# Editing an antibody Fv against a bacterial DUF1330 protein

The target was a bacterial DUF1330 domain-containing protein. Its binding site lay mostly on helices and mixed charged side chains with nonpolar surface.

Target sequence: MAEDNERGYIYVEIEVTDPDNYRAHYMSRSTPAVQKYGGRFLVRGGEYTAASGDPGSNRIVILEFDSYDQALAFYQSPEYQEAMTHRNKYSVCHRYTIHRGSA

Starting Fv: VH: QVQLVQSGAEVKKPGSSVKVSCKASGYNFLYYNIHWVRQAPGQGLEWMGWILPLFSRTQYNEKFKGRVTITADKSTSTAYMELSSLRSEDTAVYYCARDLFALDYWGQGTTVTVSS VL: DIQMTQSPSSLSASVGDRVTITCKASQNEFILLAWYQQKPGKAPKSLISSISGLQSGVPSRFSGSGSGTDFTLTISSLQPEDFATYFCQQQFNMIFTFGQGTKVEIK

Folding the sequences together gives this model.
Amino acid sequence: MAEDNERGYIYVEIEVTDPDNYRAHYMSRSTPAVQKYGGRFLVRGGEYTAASGDPGSNRIVILEFDSYDQALAFYQSPEYQEAMTHRNKYSVCHRYTIHRGSA
Amino acid sequence: QVQLVQSGAEVKKPGSSVKVSCKASGYNFLYYNIHWVRQAPGQGLEWMGWILPLFSRTQYNEKFKGRVTITADKSTSTAYMELSSLRSEDTAVYYCARDLFALDYWGQGTTVTVSS
Amino acid sequence: DIQMTQSPSSLSASVGDRVTITCKASQNEFILLAWYQQKPGKAPKSLISSISGLQSGVPSRFSGSGSGTDFTLTISSLQPEDFATYFCQQQFNMIFTFGQGTKVEIK
């Protein structure tokens, strides 16, 4: 029905300043947090092609959740809030947006 | 202070079912997974599954899939674990526990004895 | 499925001894490995989260370390209240696995 078409998405654009500690302390916490709240990585810092515009060089992450509310709950979760303290130490987050998906 | 309080001990016959409750207080029940873990006499800890109450999202240990059901009542902040088709080897203490990167708070345990 | 190999299964030690318990994970990826203490007739108590994160109220004589697949719980100077069974635990793809346990007994 309409709820089935209102998935939640998270777009992250992040500049990793300390890759080893980012992986060891942030990704180790954020990965299980995503999974606990039903999220899936659609893009996780993978290769991208400059098709138009300024391509940038930052790490891009795209997450999918079964609903917009689940994406919001993940962000607000105690697990992600703890993970974010490590993110802030080892990276610069340029954009973190939570989107209601289209029908 | 976080507290998990479980229902009392049960004596059951083989083939029956048991439903153990776990009432949570002192934190936002909806945002933390509740796990169920059992321990047979003289044995180690065995993970059974978890629920995220906010969305009733669950995952189960494959060993128990088909026999275990974990539910949550948001209005009473209570999680439940129901184990069906009981056998003598299901005799154990059953614990609920809250999850924040570890099982940081545990219920007192519920002894379930399965005997003919 | 994920498996944890914990060793030793039991050990005898005296008050004041340094005690080391190890766990080996079956997976090589990142791990938020946890350690628990359990006394007879009691629920487990969380000691360490995230490999080395000491839980609130846990004495500083407890420490955790490790990387890759090899993890260690250390009790730097065993106290009378530390005679108990210890379990490690990891998660992978939201499946949770406990080690077999290590019983620490008085010598």

Residues are numbered sequentially along each chain, not by an antibody convention. One stretch of the target site included Arg29, Gln35, Lys36 and Tyr37; another included Gln70, Ala73, Pro78, Glu79 and Glu82. All structures and outcomes here were computed, and only experiments could confirm them.

## Heavy-chain Tyr31Ser and Asn33Asp, light-chain Phe30Leu

These edits were computed to be favorable relative to the start, and the candidate became the running best. Heavy-chain Asn33 had only grazed target Lys36, whereas Asp33 formed a salt bridge with it, despite lying near the like charge of target Glu79. Heavy-chain Trp50 and Arg57 also closed against the lysine.

Heavy-chain Ser31 retained contact with target Pro78 but gave up the tyrosine's other interactions, while light-chain position 30 shifted from target Thr31 to Met27 and Ser28. Better enclosure of the lysine plausibly helped, although no edit was tested alone.

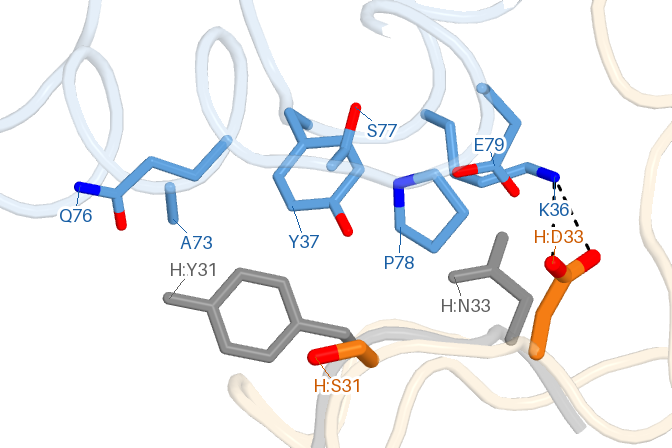
Heavy-chain Tyr31Ser and Asn33Asp near target Lys36, Pro78 and Glu79, with old side chains gray, new ones orange and target residues blue. These views use one predicted model apiece and draw its polar contacts as dashes; the text follows the consensus of the predictions, so the two can differ.

## Heavy-chain Phe55Leu and Phe101Leu

This pair was computed to be strongly unfavorable. Heavy-chain Phe55 had rested against target Tyr37, Gln70 and Ala73, and heavy-chain Phe101 against target Arg29, Glu79 and Glu82. The candidate could not be placed reliably on the target. Leucine preserves hydrophobicity but lacks a broad, flat face, suggesting that at least one ring mattered.

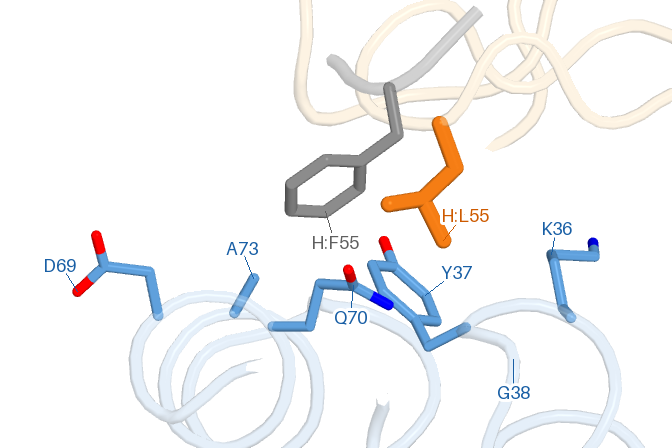
Heavy-chain Phe55Leu beside target Tyr37, Gln70 and Ala73.

## Heavy-chain Trp50Asn, Leu54Ile and Arg57Asn, light-chain Ser50Arg

The computed effect was highly unfavorable, leaving the binding arrangement uncertain. Heavy-chain Trp50 and Arg57 had both contacted target Lys36, and the arginine had hydrogen-bonded to the target backbone at Gln35 and Lys36. Short asparagines probably could not match that coverage or reach. Heavy-chain Leu54 and light-chain Ser50 had made only glancing contacts, but the new light-chain arginine may have repelled target Arg29.

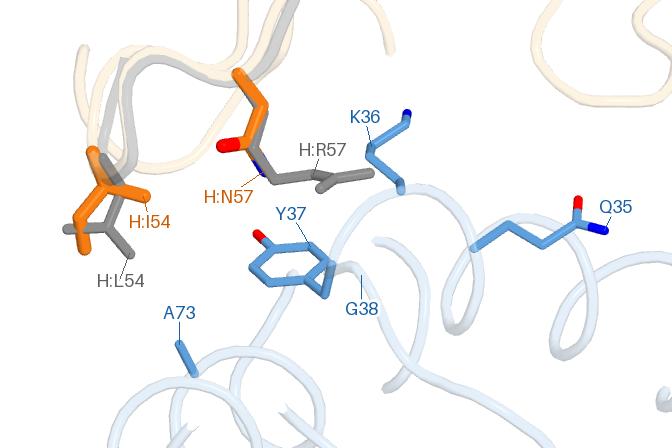
Heavy-chain Arg57Asn and Leu54Ile, overlaid on the earlier pose near target Gln35, Lys36 and Ala73.

## Heavy-chain Ser31Thr, Phe55Tyr and Phe101Tyr, light-chain Ser50Asn

Together, these edits were computed to be very unfavorable. Heavy-chain Ser31 had touched target Pro78, and light-chain Ser50 had brushed target Arg29. Each tyrosine added a hydroxyl to a ring already seated against the target, where it may have lacked room or a hydrogen-bond partner. Without a dependable model of the complex, the cause remained open.

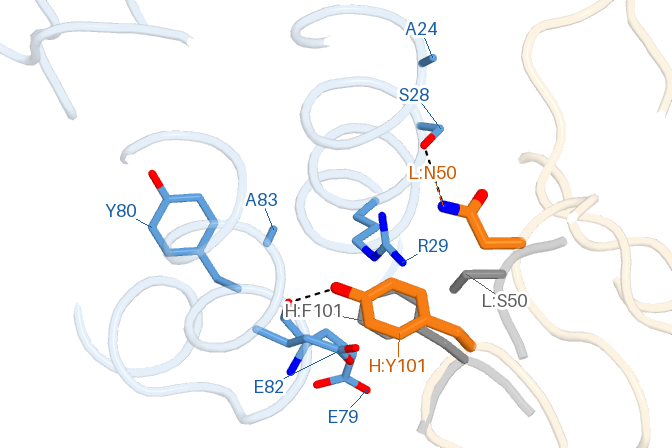
Heavy-chain Phe101Tyr and light-chain Ser50Asn near target Arg29, Glu79 and Glu82.

## Light-chain Leu30Ile and Asn93His

This candidate was computed to be roughly neutral and was not retained. Light-chain position 30 kept target Ser28 while trading Met27 for Arg23. Light-chain His93 lost the asparagine's hydrogen bond to target Gln35, and light-chain Leu32 gained contact with target Pro32. The gains and losses may have cancelled, or each mattered little.

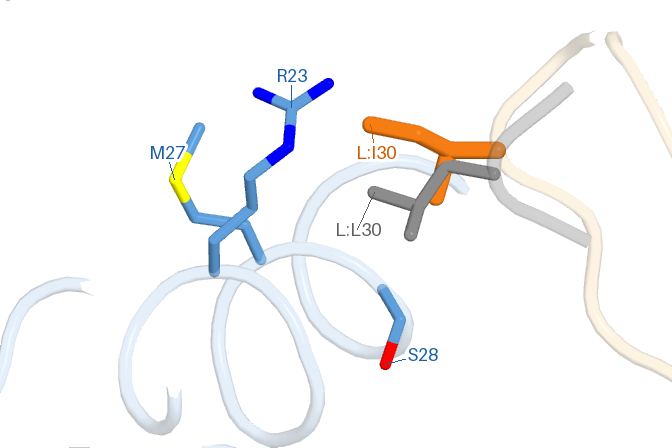
Light-chain Leu30Ile beside target Arg23, Met27 and Ser28.

## Heavy-chain Asp33Asn and Phe55Lys

A large unfavorable effect was computed for these edits, and no trustworthy complex emerged. Restoring heavy-chain Asn33 removed a charge paired with target Lys36. Heavy-chain Lys55 put a flexible, charged side chain where a ring had met target Tyr37 and Ala73. The starting design had accommodated the asparagine, which cast more suspicion on the new lysine.

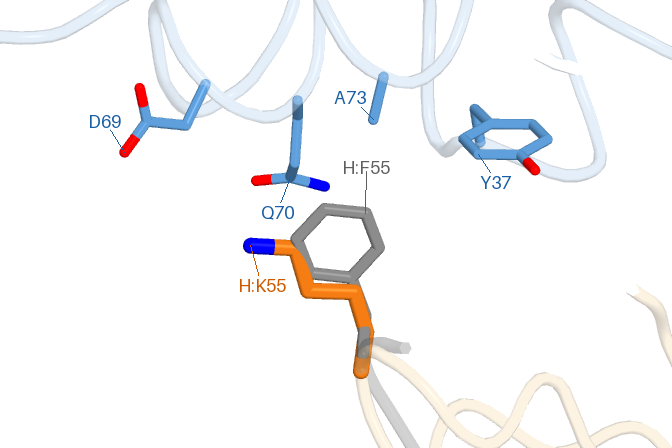
Heavy-chain Phe55Lys, overlaid on the earlier pose near target Tyr37, Gln70 and Ala73.

## Light-chain Glu29Asp and Gly53Glu

This pair was computed to be favorable and joined the first candidate's edits in the running best. Light-chain Gly53 had made no consistent target contact, but Glu53 formed a salt bridge with target Arg29. Neither acid at light-chain position 29 engaged the target steadily in this comparison. The likelier source of the gain was therefore the glutamate, which supplied reach and a complementary charge where glycine had neither.

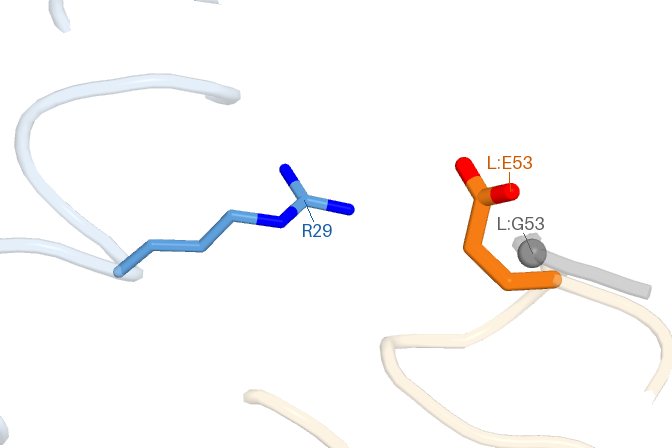
Light-chain Gly53Glu beside target Arg29.

## Heavy-chain Tyr32Phe and Leu52Gln, light-chain Leu32Lys

The combination was computed to be sharply unfavorable, with its placement unresolved. Heavy-chain Tyr32 had leaned on target Pro78, heavy-chain Leu52 on target Tyr37, and light-chain Leu32 on target Ser28 and Arg29. Phenylalanine preserved the ring, but glutamine made a nonpolar contact residue polar, and lysine risked repelling the target arginine. Either leucine replacement could have been costly.

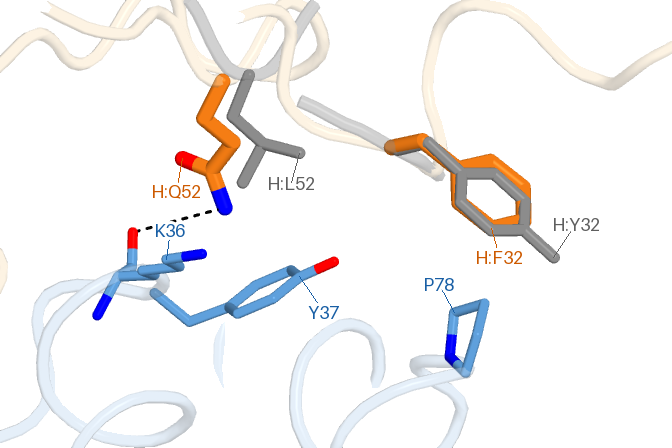
Heavy-chain Leu52Gln and Tyr32Phe near target Lys36, Tyr37 and Pro78.

## Heavy-chain Phe55Ala and Arg57Asp, light-chain Leu30Glu and Met94Pro

These edits were computed to be strongly unfavorable and gave no reliable binding geometry. Heavy-chain Ala55 lacked the ring that had covered target Tyr37, while the heavy-chain Asp57 side chain could not donate arginine's hydrogen bonds. Light-chain Leu30 had lain against target Arg23 and Ser28, and light-chain Met94 against target Pro32, Gln35 and Lys36. Several contacts were probably disrupted at once.

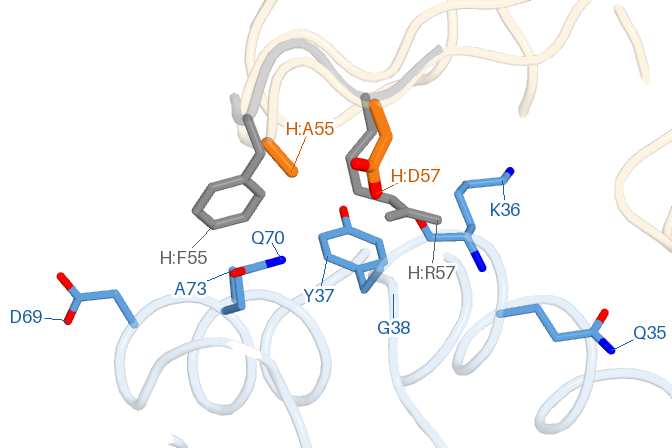
Heavy-chain Arg57Asp and Phe55Ala, overlaid on the earlier pose near target Gln35, Lys36, Tyr37 and Ala73.

## Heavy-chain Arg57Ile, light-chain Glu53Tyr

The computed result was unfavorable by a wide margin. Isoleucine could not reproduce the hydrogen bonds from heavy-chain Arg57 to the target backbone, and tyrosine could not preserve the salt bridge from light-chain Glu53 to target Arg29. The complex could not be modelled convincingly, suggesting that one or both polar interactions helped position the antibody.

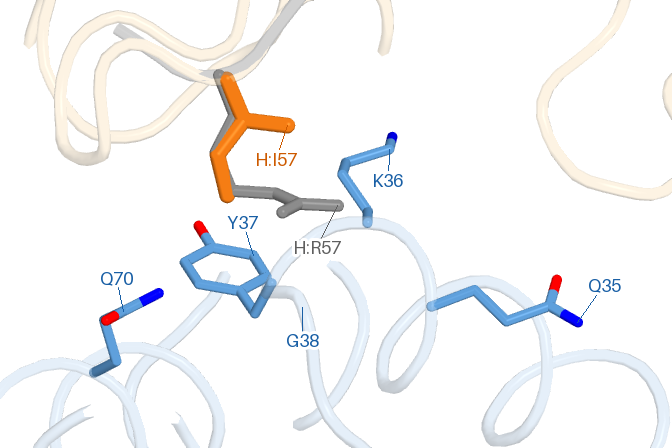
Heavy-chain Arg57Ile, overlaid on the earlier pose near target Gln35, Lys36 and Tyr37.

## Heavy-chain Asp33Thr and Leu52Ile, light-chain Leu32Arg

This candidate was computed to be highly unfavorable, and its orientation was uncertain. Heavy-chain Thr33 lacked the charge that had paired with target Lys36, while heavy-chain Ile52 altered the branching of a side chain beside target Tyr37. Light-chain Arg32, like the earlier lysine there, introduced positive charge where leucine had met target Arg29. Lost attraction and added repulsion were both plausible causes.

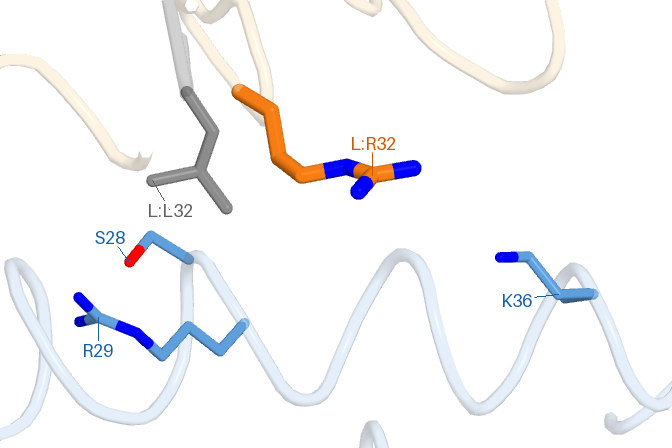
Light-chain Leu32Arg, overlaid on the earlier pose near target Ser28, Arg29 and Lys36.

## Heavy-chain Asp33Leu and Leu100Val

An unfavorable effect was computed for this pair. Heavy-chain Leu33 still touched target Lys36 but could not form a salt bridge, and the shorter heavy-chain Val100 kept target Pro78 while losing Glu79. Heavy-chain Trp50 and Arg57 also lost their packing against the target lysine, and heavy-chain Ser31 left target Pro78. Nonpolar contact alone apparently did not hold this region together as well.

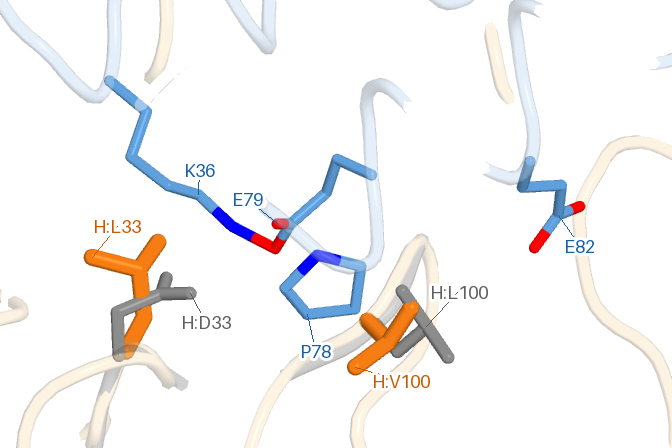
Heavy-chain Leu100Val and Asp33Leu near target Lys36, Pro78 and Glu79.

## Heavy-chain Tyr32Ile, Phe55Asn, Arg57Thr and Phe101Tyr

Collectively, these edits were computed to be very unfavorable, with no credible placement. They removed the rings resting on target Pro78 and Tyr37, replaced the arginine that reached the target backbone, and again added a hydroxyl to the ring beside target Glu79 and Glu82. Any of these changes could have contributed.

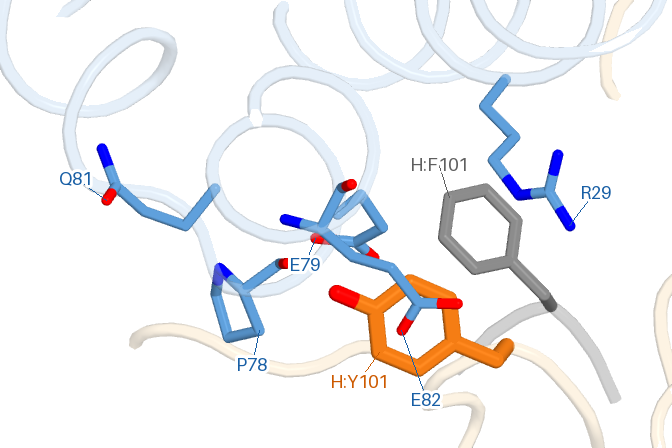
Heavy-chain Phe101Tyr, overlaid on the earlier pose near target Arg29, Glu79 and Glu82.

## Heavy-chain Leu52Asp and Asp99Gly, light-chain Leu30Asn

The outcome was computed to be strongly unfavorable, and the new contacts could not be established. Heavy-chain Asp52 put a charge where leucine had met target Tyr37. Heavy-chain Gly99 removed a salt bridge to target Lys36 and may have loosened its loop. Light-chain Asn30 replaced a nonpolar side chain beside target Arg23 and Ser28. Their effects could not be separated.

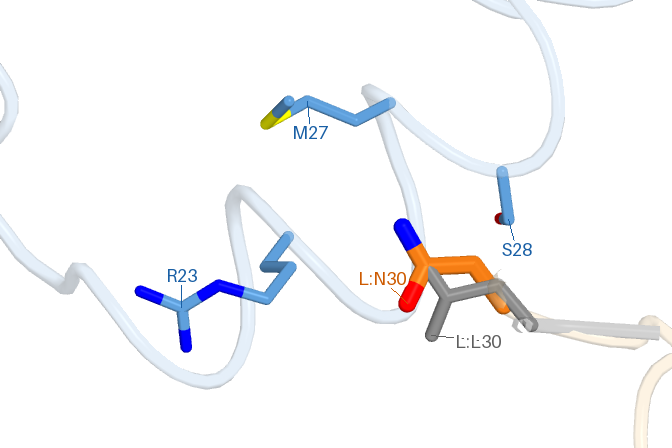
Light-chain Leu30Asn beside target Arg23, Met27 and Ser28.

## Heavy-chain Ser31Asp, Asp99Asn and Leu100Phe, light-chain Phe92Tyr

These edits were computed to be favorable and entered the running best. Heavy-chain Phe100 kept leucine's contacts with target Pro78 and Glu79 and extended to Glu82. Heavy-chain Asn99 gave up the salt bridge to target Lys36 but also removed a negative charge near target Glu79, while heavy-chain Leu52 gained contact with the lysine.

Heavy-chain Asp31 stayed against target Pro78 but lost a backbone hydrogen bond to target Tyr37. Light-chain position 92 made no lasting contact before or after. Broader packing and reduced repulsion may explain the gain. The salt bridge from heavy-chain position 99 was dispensable here, so its loss need not explain the preceding candidate's result.

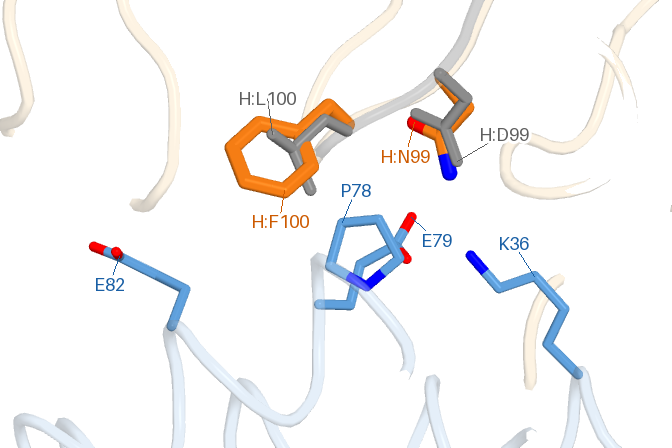
Heavy-chain Leu100Phe and Asp99Asn near target Lys36, Pro78, Glu79 and Glu82.

## The resulting design

The last candidate was the overall best, computed to be far more favorable than the start, with a confidently predicted interface. It carried heavy-chain Tyr31Asp, Asn33Asp, Asp99Asn and Leu100Phe, plus light-chain Glu29Asp, Phe30Leu, Gly53Glu and Phe92Tyr. In this model, light-chain Asp29 also formed a salt bridge with target Arg23.

Final Fv: VH: QVQLVQSGAEVKKPGSSVKVSCKASGYNFLDYDIHWVRQAPGQGLEWMGWILPLFSRTQYNEKFKGRVTITADKSTSTAYMELSSLRSEDTAVYYCARNFFALDYWGQGTTVTVSS VL: DIQMTQSPSSLSASVGDRVTITCKASQNDLILLAWYQQKPGKAPKSLISSISELQSGVPSRFSGSGSGTDFTLTISSLQPEDFATYFCQQQYNMIFTFGQGTKVEIK

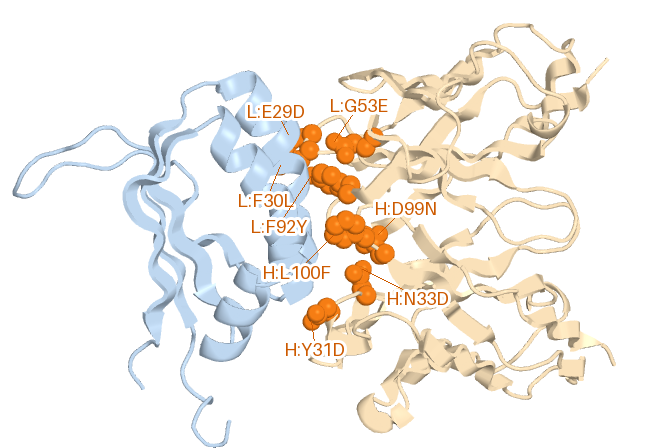
The whole final complex, with the target pale blue, the binder pale orange and side chains that differ from the start as orange spheres.

## What this target wants from a binder

The predictions favored acids facing the target's basic residues, especially heavy-chain Asp33 at target Lys36 and light-chain Glu53 at target Arg29. Around the lysine, they favored nonpolar cover from heavy-chain Trp50 and Leu52 and light-chain Met94, with the long heavy-chain Arg57 donating hydrogen bonds to the target backbone. They also favored phenylalanine at heavy-chain position 55, against target Tyr37 and Ala73, and at heavy-chain positions 100 and 101, along the target helix bearing Glu79 and Glu82.

The predictions disfavored candidates that replaced heavy-chain Asp33, Phe55, Arg57 or Phe101, made heavy-chain position 52 polar, or added positive charge near target Arg29. Heavy-chain position 31 appeared more permissive, as did light-chain position 30 among nonpolar residues. Because every candidate combined edits, these preferences for individual positions remained inferences.